The target here is a DUF732 domain-containing protein from Nocardia, and the binder is a nanobody, a single antibody domain that grips its target mostly through three loops, CDR1 to CDR3. Everything below, structures and outcomes alike, is computed by a structural model and not measured, so read each effect as likely but unverified.

Target sequence: MVSAPSATAVTVSRFISCVTTEAPGTTAHPENSGLGPASQTTCGEFRKLDIEGEKSLMDRILAENPGSKFDGSPNVALGTAKLVCLSKSEADKPVAVAIGMVTE

Starting nanobody: QVQLVESGGGLVQAGDSLTLSCAASGRTDNIYTMGWFRQHPGKEREFVASIIVITHDTYYADSVKGRFTISRDDVKNMVYLQMNSLKPEDTAVYYCAADAAERIGGRRVYTPYWGQGTQVTVSS

The predicted pose of the binder on its target:
Amino acid sequence: MVSAPSATAVTVSRFISCVTTEAPGTTAHPENSGLGPASQTTCGEFRKLDIEGEKSLMDRILAENPGSKFDGSPNVALGTAKLVCLSKSEADKPVAVAIGMVTE
Amino acid sequence: QVQLVESGGGLVQAGDSLTLSCAASGRTDNIYTMGWFRQHPGKEREFVASIIVITHDTYYADSVKGRFTISRDDVKNMVYLQMNSLKPEDTAVYYCAADAAERIGGRRVYTPYWGQGTQVTVSS
Repeated sequence: MVSAPSATAVTVSRFISCVTTEAPGTTAHPENSGLGPASQTTCGEFRKLDIEGEKSLMDRILAENPGSKFDGSPNVALGTAKLVCLSKSEADKPVAVAIGMVTE
Repeated sequence: QVQLVESGGGLVQAGDSLTLSCAASGRTDNIYTMGWFRQHPGKEREFVASIIVITHDTYYADSVKGRFTISRDDVKNMVYLQMNSLKPEDTAVYYCAADAAERIGGRRVYTPYWGQGTQVTVSS
């Protein structure tokens, strides 16, 4: 629970306390390093897909993020992404971030 | 083709409420999702709210969550945006949007449609 719902297949993210920990003194880099391959797809890339591509991608994103607020609700995730990703300001954001499935 | 027509905009005071309406006509049976965007002066359009046509599930931008409510009348093909606790920063042109399935060149894609917009002005 405390260990972020690591929807990605990255198994080595679990460390000493099952909470996310960061070493003190490191430089601040904004990162999305916990995102699986499908979850890294941006809104701009998503909007170029056809109907079946959009559905396939969202199904893969959901599989990478079990336990998200869209878990079990693929049509809601897809429909939300279709409109949110029309915004040019979201074009460079991963779809999963833009729809609030995962935090930045 | 889908045609979208917004109405209900106007000038209000901070703290007031206002309801926008969007009437959809034409080939509306292929619409998957509808929603609202807004455009502040000199800015790009930004997402406000969406509703899934079949399920009525909704999603909101953080800046309006808790204050705005999107809803749909399936019979009339109308989508509404109830805007409560309006702030001067909500001043914008509000656009209705729809994403509808079309066949283009043998491929099935979703094509966005936009209304012409309705002005909302919130004075302090």

Numbering simply counts along each chain and does not follow an antibody scheme. In the starting pose, the nanobody lies against helices of the target. In CDR1, the binder's Y32 hydrogen-bonds to the backbone of target N75 and T33 packs on target L83. In CDR2, S50 also touches L83, I52 rests on G79, D57 on V76, and Y59 packs on T80, V84 and I99 while hydrogen-bonding to the backbone of I99. In CDR3, R107 forms a salt bridge with target D50, and Y110 packs on I51 and K82. Framework residues join in too: F37 and F47 sit on the greasy patch around L83, and E44 lies against K88.

The first candidate carries T33W/S50I, one replacement in CDR1 and one in CDR2. Computed binding goes down by a large margin. In the parent both side chains are small and pack on target L83; with tryptophan and isoleucine there, the model no longer settles on a confident placement. Bulk is a plausible culprit, but the pair can't say which replacement does the harm. The parent stays as it was.

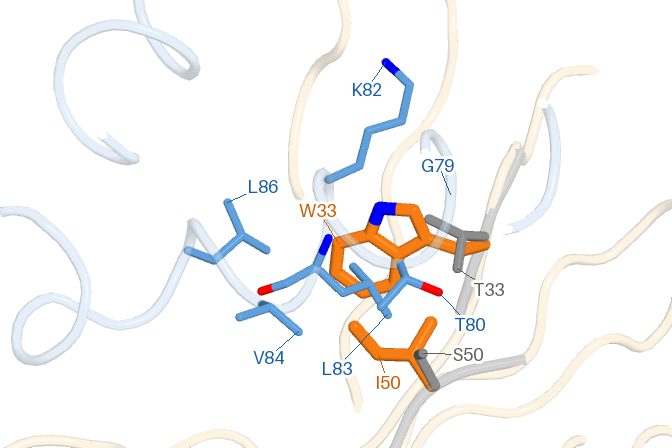
T33W/S50I laid onto the earlier design's pose, with old side chains in gray, new ones in orange and target residues, among them L83 and V84, in blue. Here and below, any dashes link polar atoms that lie close in one sampled model; the description keeps to bonds found in a majority of the models.

Next comes Y59R, in CDR2. This candidate comes out ahead in the prediction and becomes the new parent. The tyrosine's packing on T80, V84 and I99 gives way to hydrogen bonds from the arginine to the backbone of target V97 and A98, even though target K93, also positive, is close by. The whole pose shifts: T33 now hydrogen-bonds to T80 and E44 forms a salt bridge with K88, while R107 loses its salt bridge with D50. With so much moving, the gain can't be pinned on residue 59's own contacts.

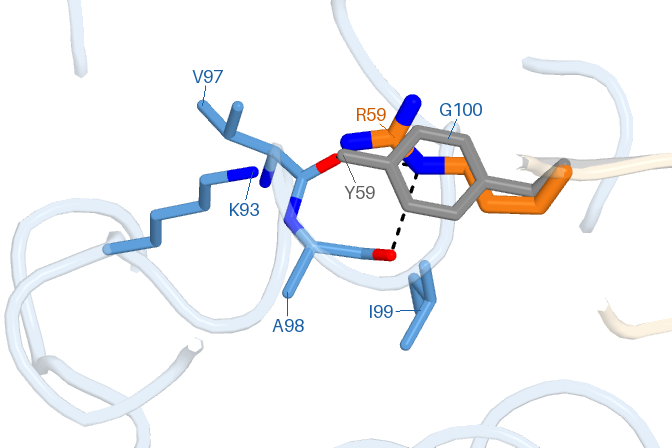
Y59R, with the old binder laid onto the new pose, near target residues K93, V97, A98, I99 and G100.

The next candidate tests R108Y, in CDR3, and is inferior to the parent by the score. Arginine and tyrosine both pack on target N75, so the direct contacts don't explain the drop. The parent keeps R108.

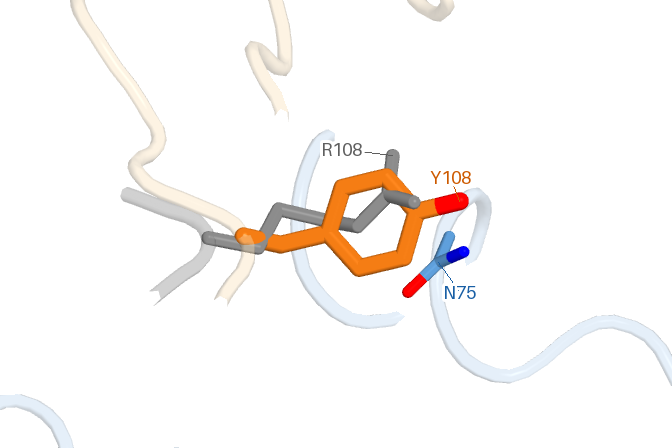
R108Y beside target residue N75.

Then R59Q revisits the CDR2 position that has just changed. The model rates this candidate much less likely to bind. The arginine's hydrogen bonds to the backbone of V97 and A98 have no confident counterpart here. Glutamine is polar and could in principle bond in a similar way, so the contacts alone don't say why it fails; it is, however, shorter and uncharged. R59 stays.

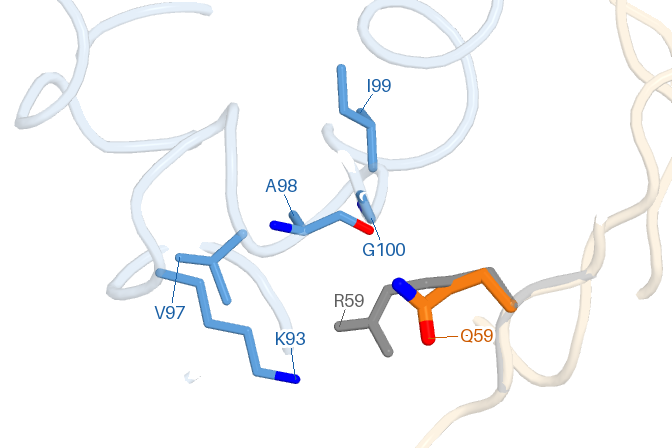
R59Q laid onto the earlier design's pose, near target residues K93, V97, A98, I99 and G100.

Y110V, in CDR3, is next, and its computed binding goes down. The parent's tyrosine hydrogen-bonds to target N75 and packs on N75, L78, G79 and K82. Valine keeps only the packing on K82, probably because it is smaller and has no hydroxyl to bond with. The parent is unchanged.

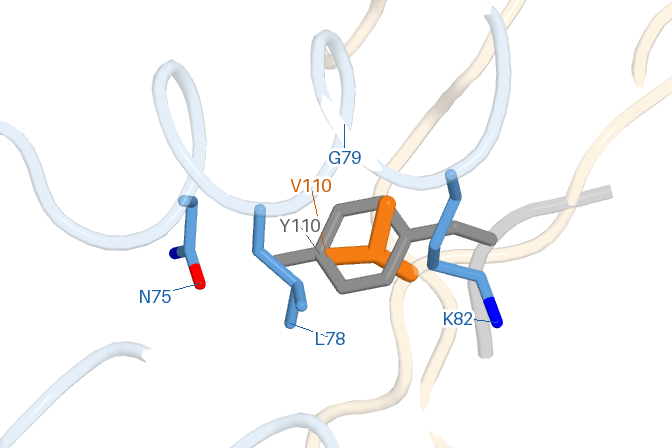
Y110V near target residues N75, L78, G79 and K82.

D57R, in CDR2, follows, and it falls far behind in the prediction. In the parent, the aspartate forms a salt bridge with target K69. Arginine reverses that charge and would set positive against positive, which likely explains why no confident placement survives. D57 is kept.

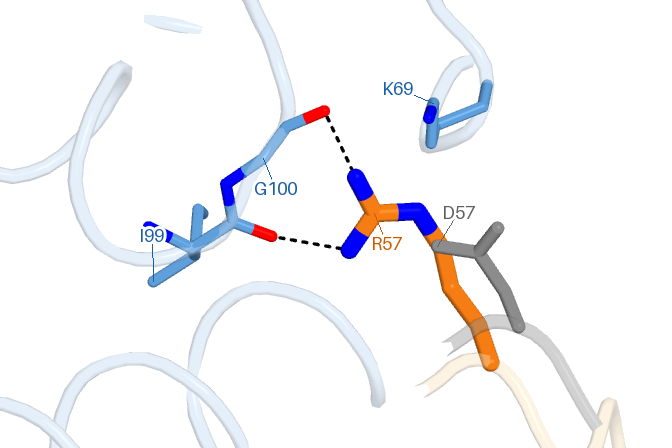
D57R near target residues K69, I99 and G100.

The next candidate combines T33I, in CDR1, with A98T, in the binder's CDR3. It is far inferior by the score. The parent's T33 hydrogen-bonds to target T80 and packs on T80 and L83, whereas the binder's A98 only grazes L83. Isoleucine can't make that hydrogen bond, a likely part of the problem, but the pair leaves the blame unassigned. Neither replacement is carried forward.

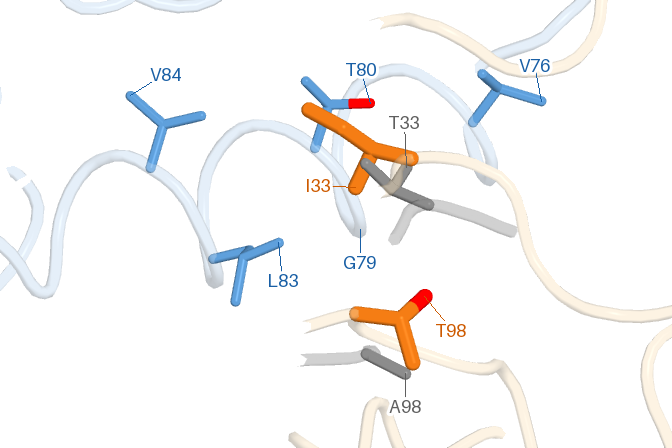
T33I/A98T near target residues V76, G79, T80, L83 and V84.

T33A takes up the same CDR1 position alone. Computed binding drops steeply. Alanine is small enough to fit where threonine does, but it has no hydroxyl to bond with target T80, and the model loses its confident placement. With a single replacement, the loss does belong to position 33. Threonine remains.

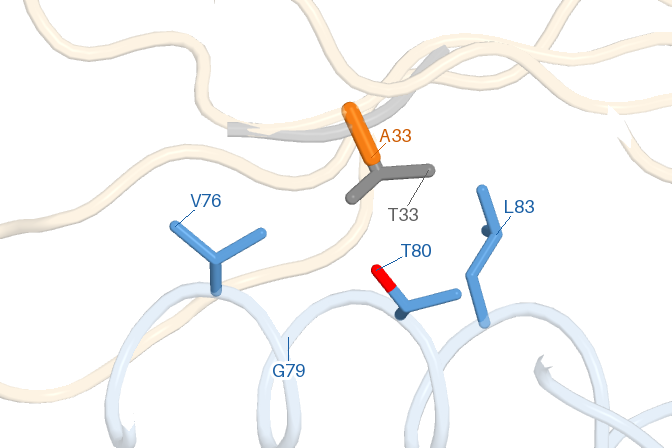
T33A laid onto the earlier design's pose, near target residues V76, G79, T80 and L83.

R59T returns to CDR2, and this candidate ends up behind the parent in the prediction. Threonine hydrogen-bonds to target T80 but gives up the arginine's bonds to the backbone of V97 and A98, presumably because it is too short to reach them. Nearby, Y32 loses its packing on N75 and F47 its packing on E90. The parent keeps R59.

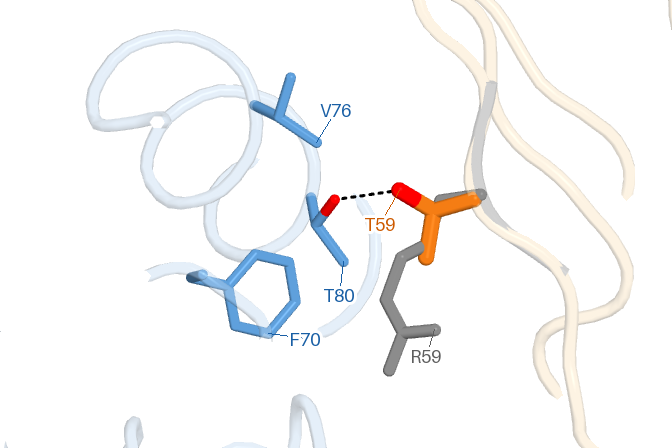
R59T, with the old binder laid onto the new pose, near target residues F70, V76 and T80.

T33K puts a long, positive side chain at the CDR1 position. By the model, it is far less likely to bind. The hydrogen bond to T80 and the packing on T80 and L83 are no longer confidently placed. Lysine is polar, so polarity alone doesn't seem to be enough here; its length and charge may be what the site rejects. T33 stays.

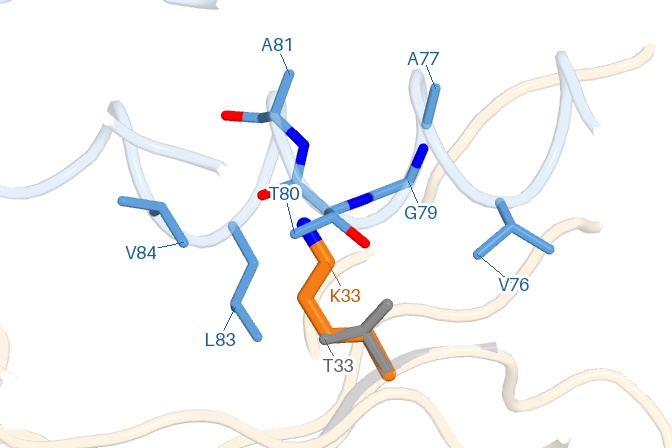
T33K laid onto the earlier design's pose, near target residues V76, G79, T80, L83 and V84.

I52F/R59Y changes two CDR2 residues together, restoring the starting tyrosine at 59. Computed binding falls a long way. In the parent, I52 packs on target F70 and V76, while R59 holds the backbone of V97 and A98. The larger phenylalanine may crowd its spot, but the two changes can't be separated. The parent carries on as before.

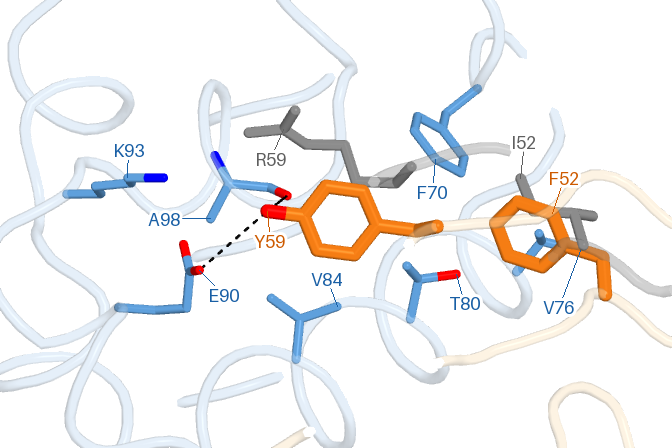
I52F/R59Y near target residues F70, V76, T80, V84, E90, K93 and A98.

D99F, in CDR3, trades a small acid for a large aromatic ring, and the candidate is inferior by the score. The aspartate packs on target G79 and L83; the phenylalanine packs on K82 and L83 instead, and the binder's P112 loses its contact with L86. One greasy contact is swapped for another of similar extent, so the contacts give no clear reason. D99 stays for now.

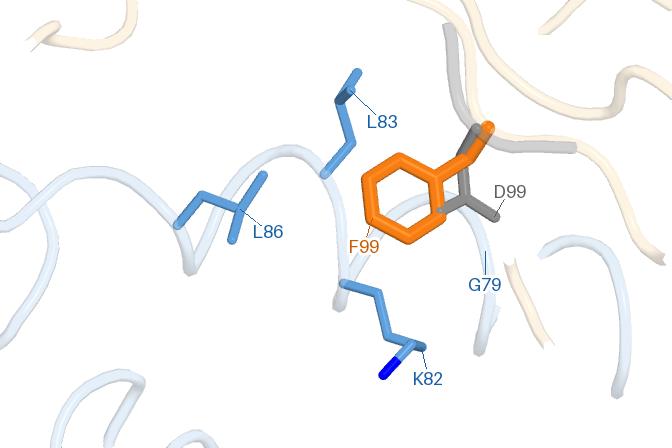
D99F near target residues G79, K82, L83 and L86.

D99L/Y110L places two leucines in CDR3. The prediction puts this candidate far behind. Y110's hydrogen bond to N75 is one that leucine cannot make, which probably contributes, though the share owed to D99L is unknown. Both replacements are dropped.

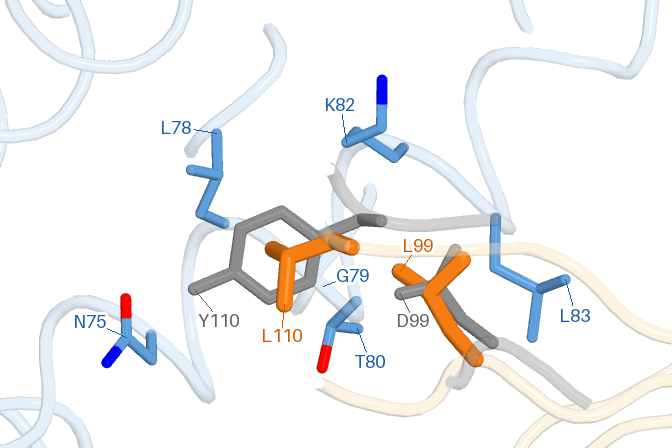
D99L/Y110L near target residues N75, L78, G79, T80, K82 and L83.

S50R swaps a small CDR2 serine for a long, charged arginine. Computed binding goes up sharply, and this candidate becomes the new parent. The serine merely grazes target V84, while the arginine hydrogen-bonds to the backbone of I99, likely because it is long enough to get there. The salt bridge between the binder's D62 and target K93 disappears, yet the balance is strongly favorable in the model.

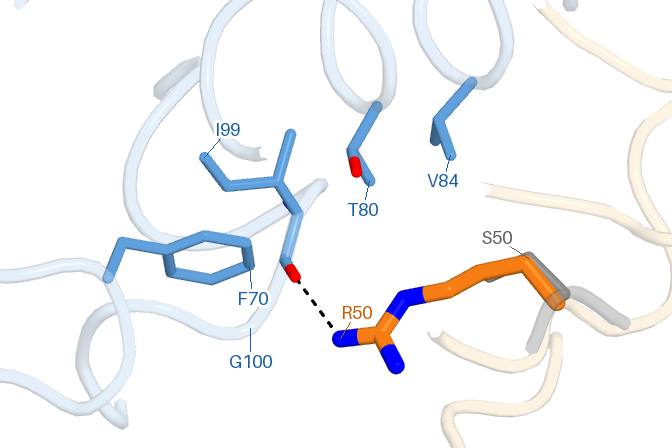
S50R near target residues F70, T80, V84, I99 and G100.

Y32F, in CDR1, removes a single hydroxyl group. The score barely moves, and the parent is retained. Both side chains pack on target N75 and V76, and the parent's tyrosine makes no hydrogen bond in this pose, so its hydroxyl probably has little to lose.

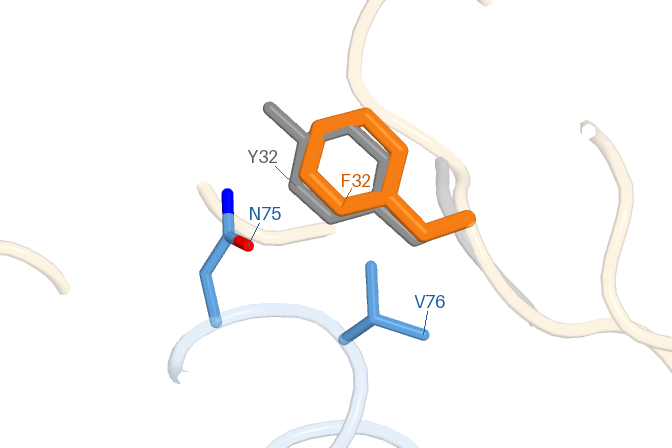
Y32F near target residues N75 and V76.

R59N/D99Q pairs a CDR2 replacement with one in CDR3. It is superior by the score and becomes the new parent. R59 has a salt bridge with target E90 but also sits near the like-charged K93; N59 gives up that salt bridge, hydrogen-bonds to the backbone of target A98 and packs on I99 and G100. Q99 adds a hydrogen bond to the backbone of G79, and D62 regains its salt bridge with K93. Losing a positive charge beside K93 may help, but the credit belongs to the pair.

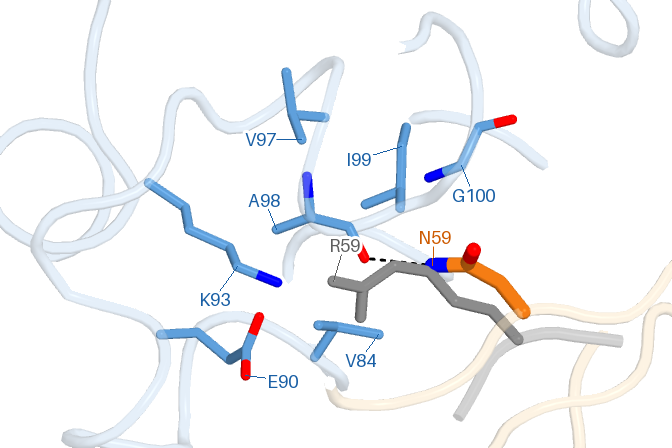
R59N near target residues V84, E90, K93, V97, A98, I99 and G100.

R50S puts the starting serine back in CDR2. By the model, this candidate is much less likely to bind. The arginine's hydrogen bond to the backbone of I99 goes, the serine only brushes T80 and L83, and the pose shifts, taking T33's hydrogen bond to T80 with it. Serine is probably too short to stand in for arginine. R50 stays.

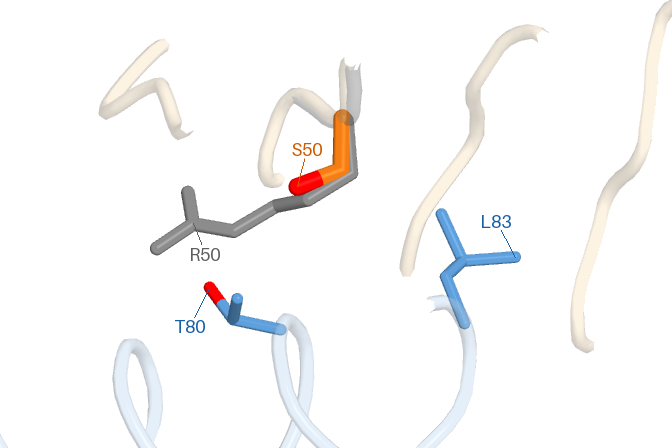
R50S, with the old binder laid onto the new pose, near target residues T80 and L83.

The best design overall is therefore the parent that carries S50R, Y59N and D99Q relative to the start, and its computed binding is far ahead of the starting nanobody's.

Final nanobody: QVQLVESGGGLVQAGDSLTLSCAASGRTDNIYTMGWFRQHPGKEREFVARIIVITHDTNYADSVKGRFTISRDDVKNMVYLQMNSLKPEDTAVYYCAAQAAERIGGRRVYTPYWGQGTQVTVSS

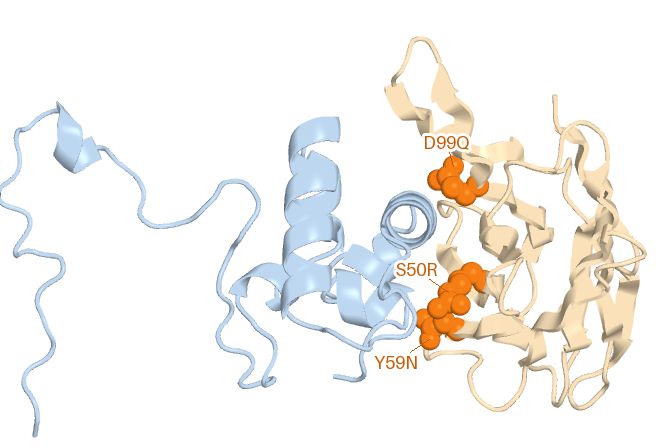
The whole final complex, with the target in pale blue, the binder in pale orange, and the side chains that differ from the start as orange spheres.

What does this target want from a binder? The predictions favor polar side chains that reach the exposed backbone around target V97 to I99. Arginine at position 50 is the clearest case: gaining it helps greatly and removing it hurts greatly. Position 59 also reaches this stretch, but it is choosy. Arginine beats the starting tyrosine, and asparagine does well alongside D99Q, while glutamine and threonine, tried before R50 was in place, both fall short.

Position 33 favors threonine, small and able to hydrogen-bond to target T80. Alanine and lysine each fail there alone, and tryptophan and isoleucine fail in pairs. Position 110 favors tyrosine, which combines a hydrogen bond to N75 with broad packing; valine is worse, and leucine fails in a pair. At position 32, an aromatic ring seems to be what counts, since tyrosine and phenylalanine score about alike.

Charge matters as well. The target presents lysines, and the final model pairs binder D57 with K69, E44 with K88 and D62 with K93. Only D57 is tested, and reversing its charge is heavily penalized, so keeping acids opposite these lysines is the sensible default. In CDR3, arginine is favored over tyrosine at 108, for reasons the contacts don't show. At 99, phenylalanine is disfavored, while glutamine is promising but proven only in company with N59. What to avoid, then, is bulk or lost polarity at 33, a short side chain at 50, a positive charge at 57, and trading Y110 for a plain greasy residue.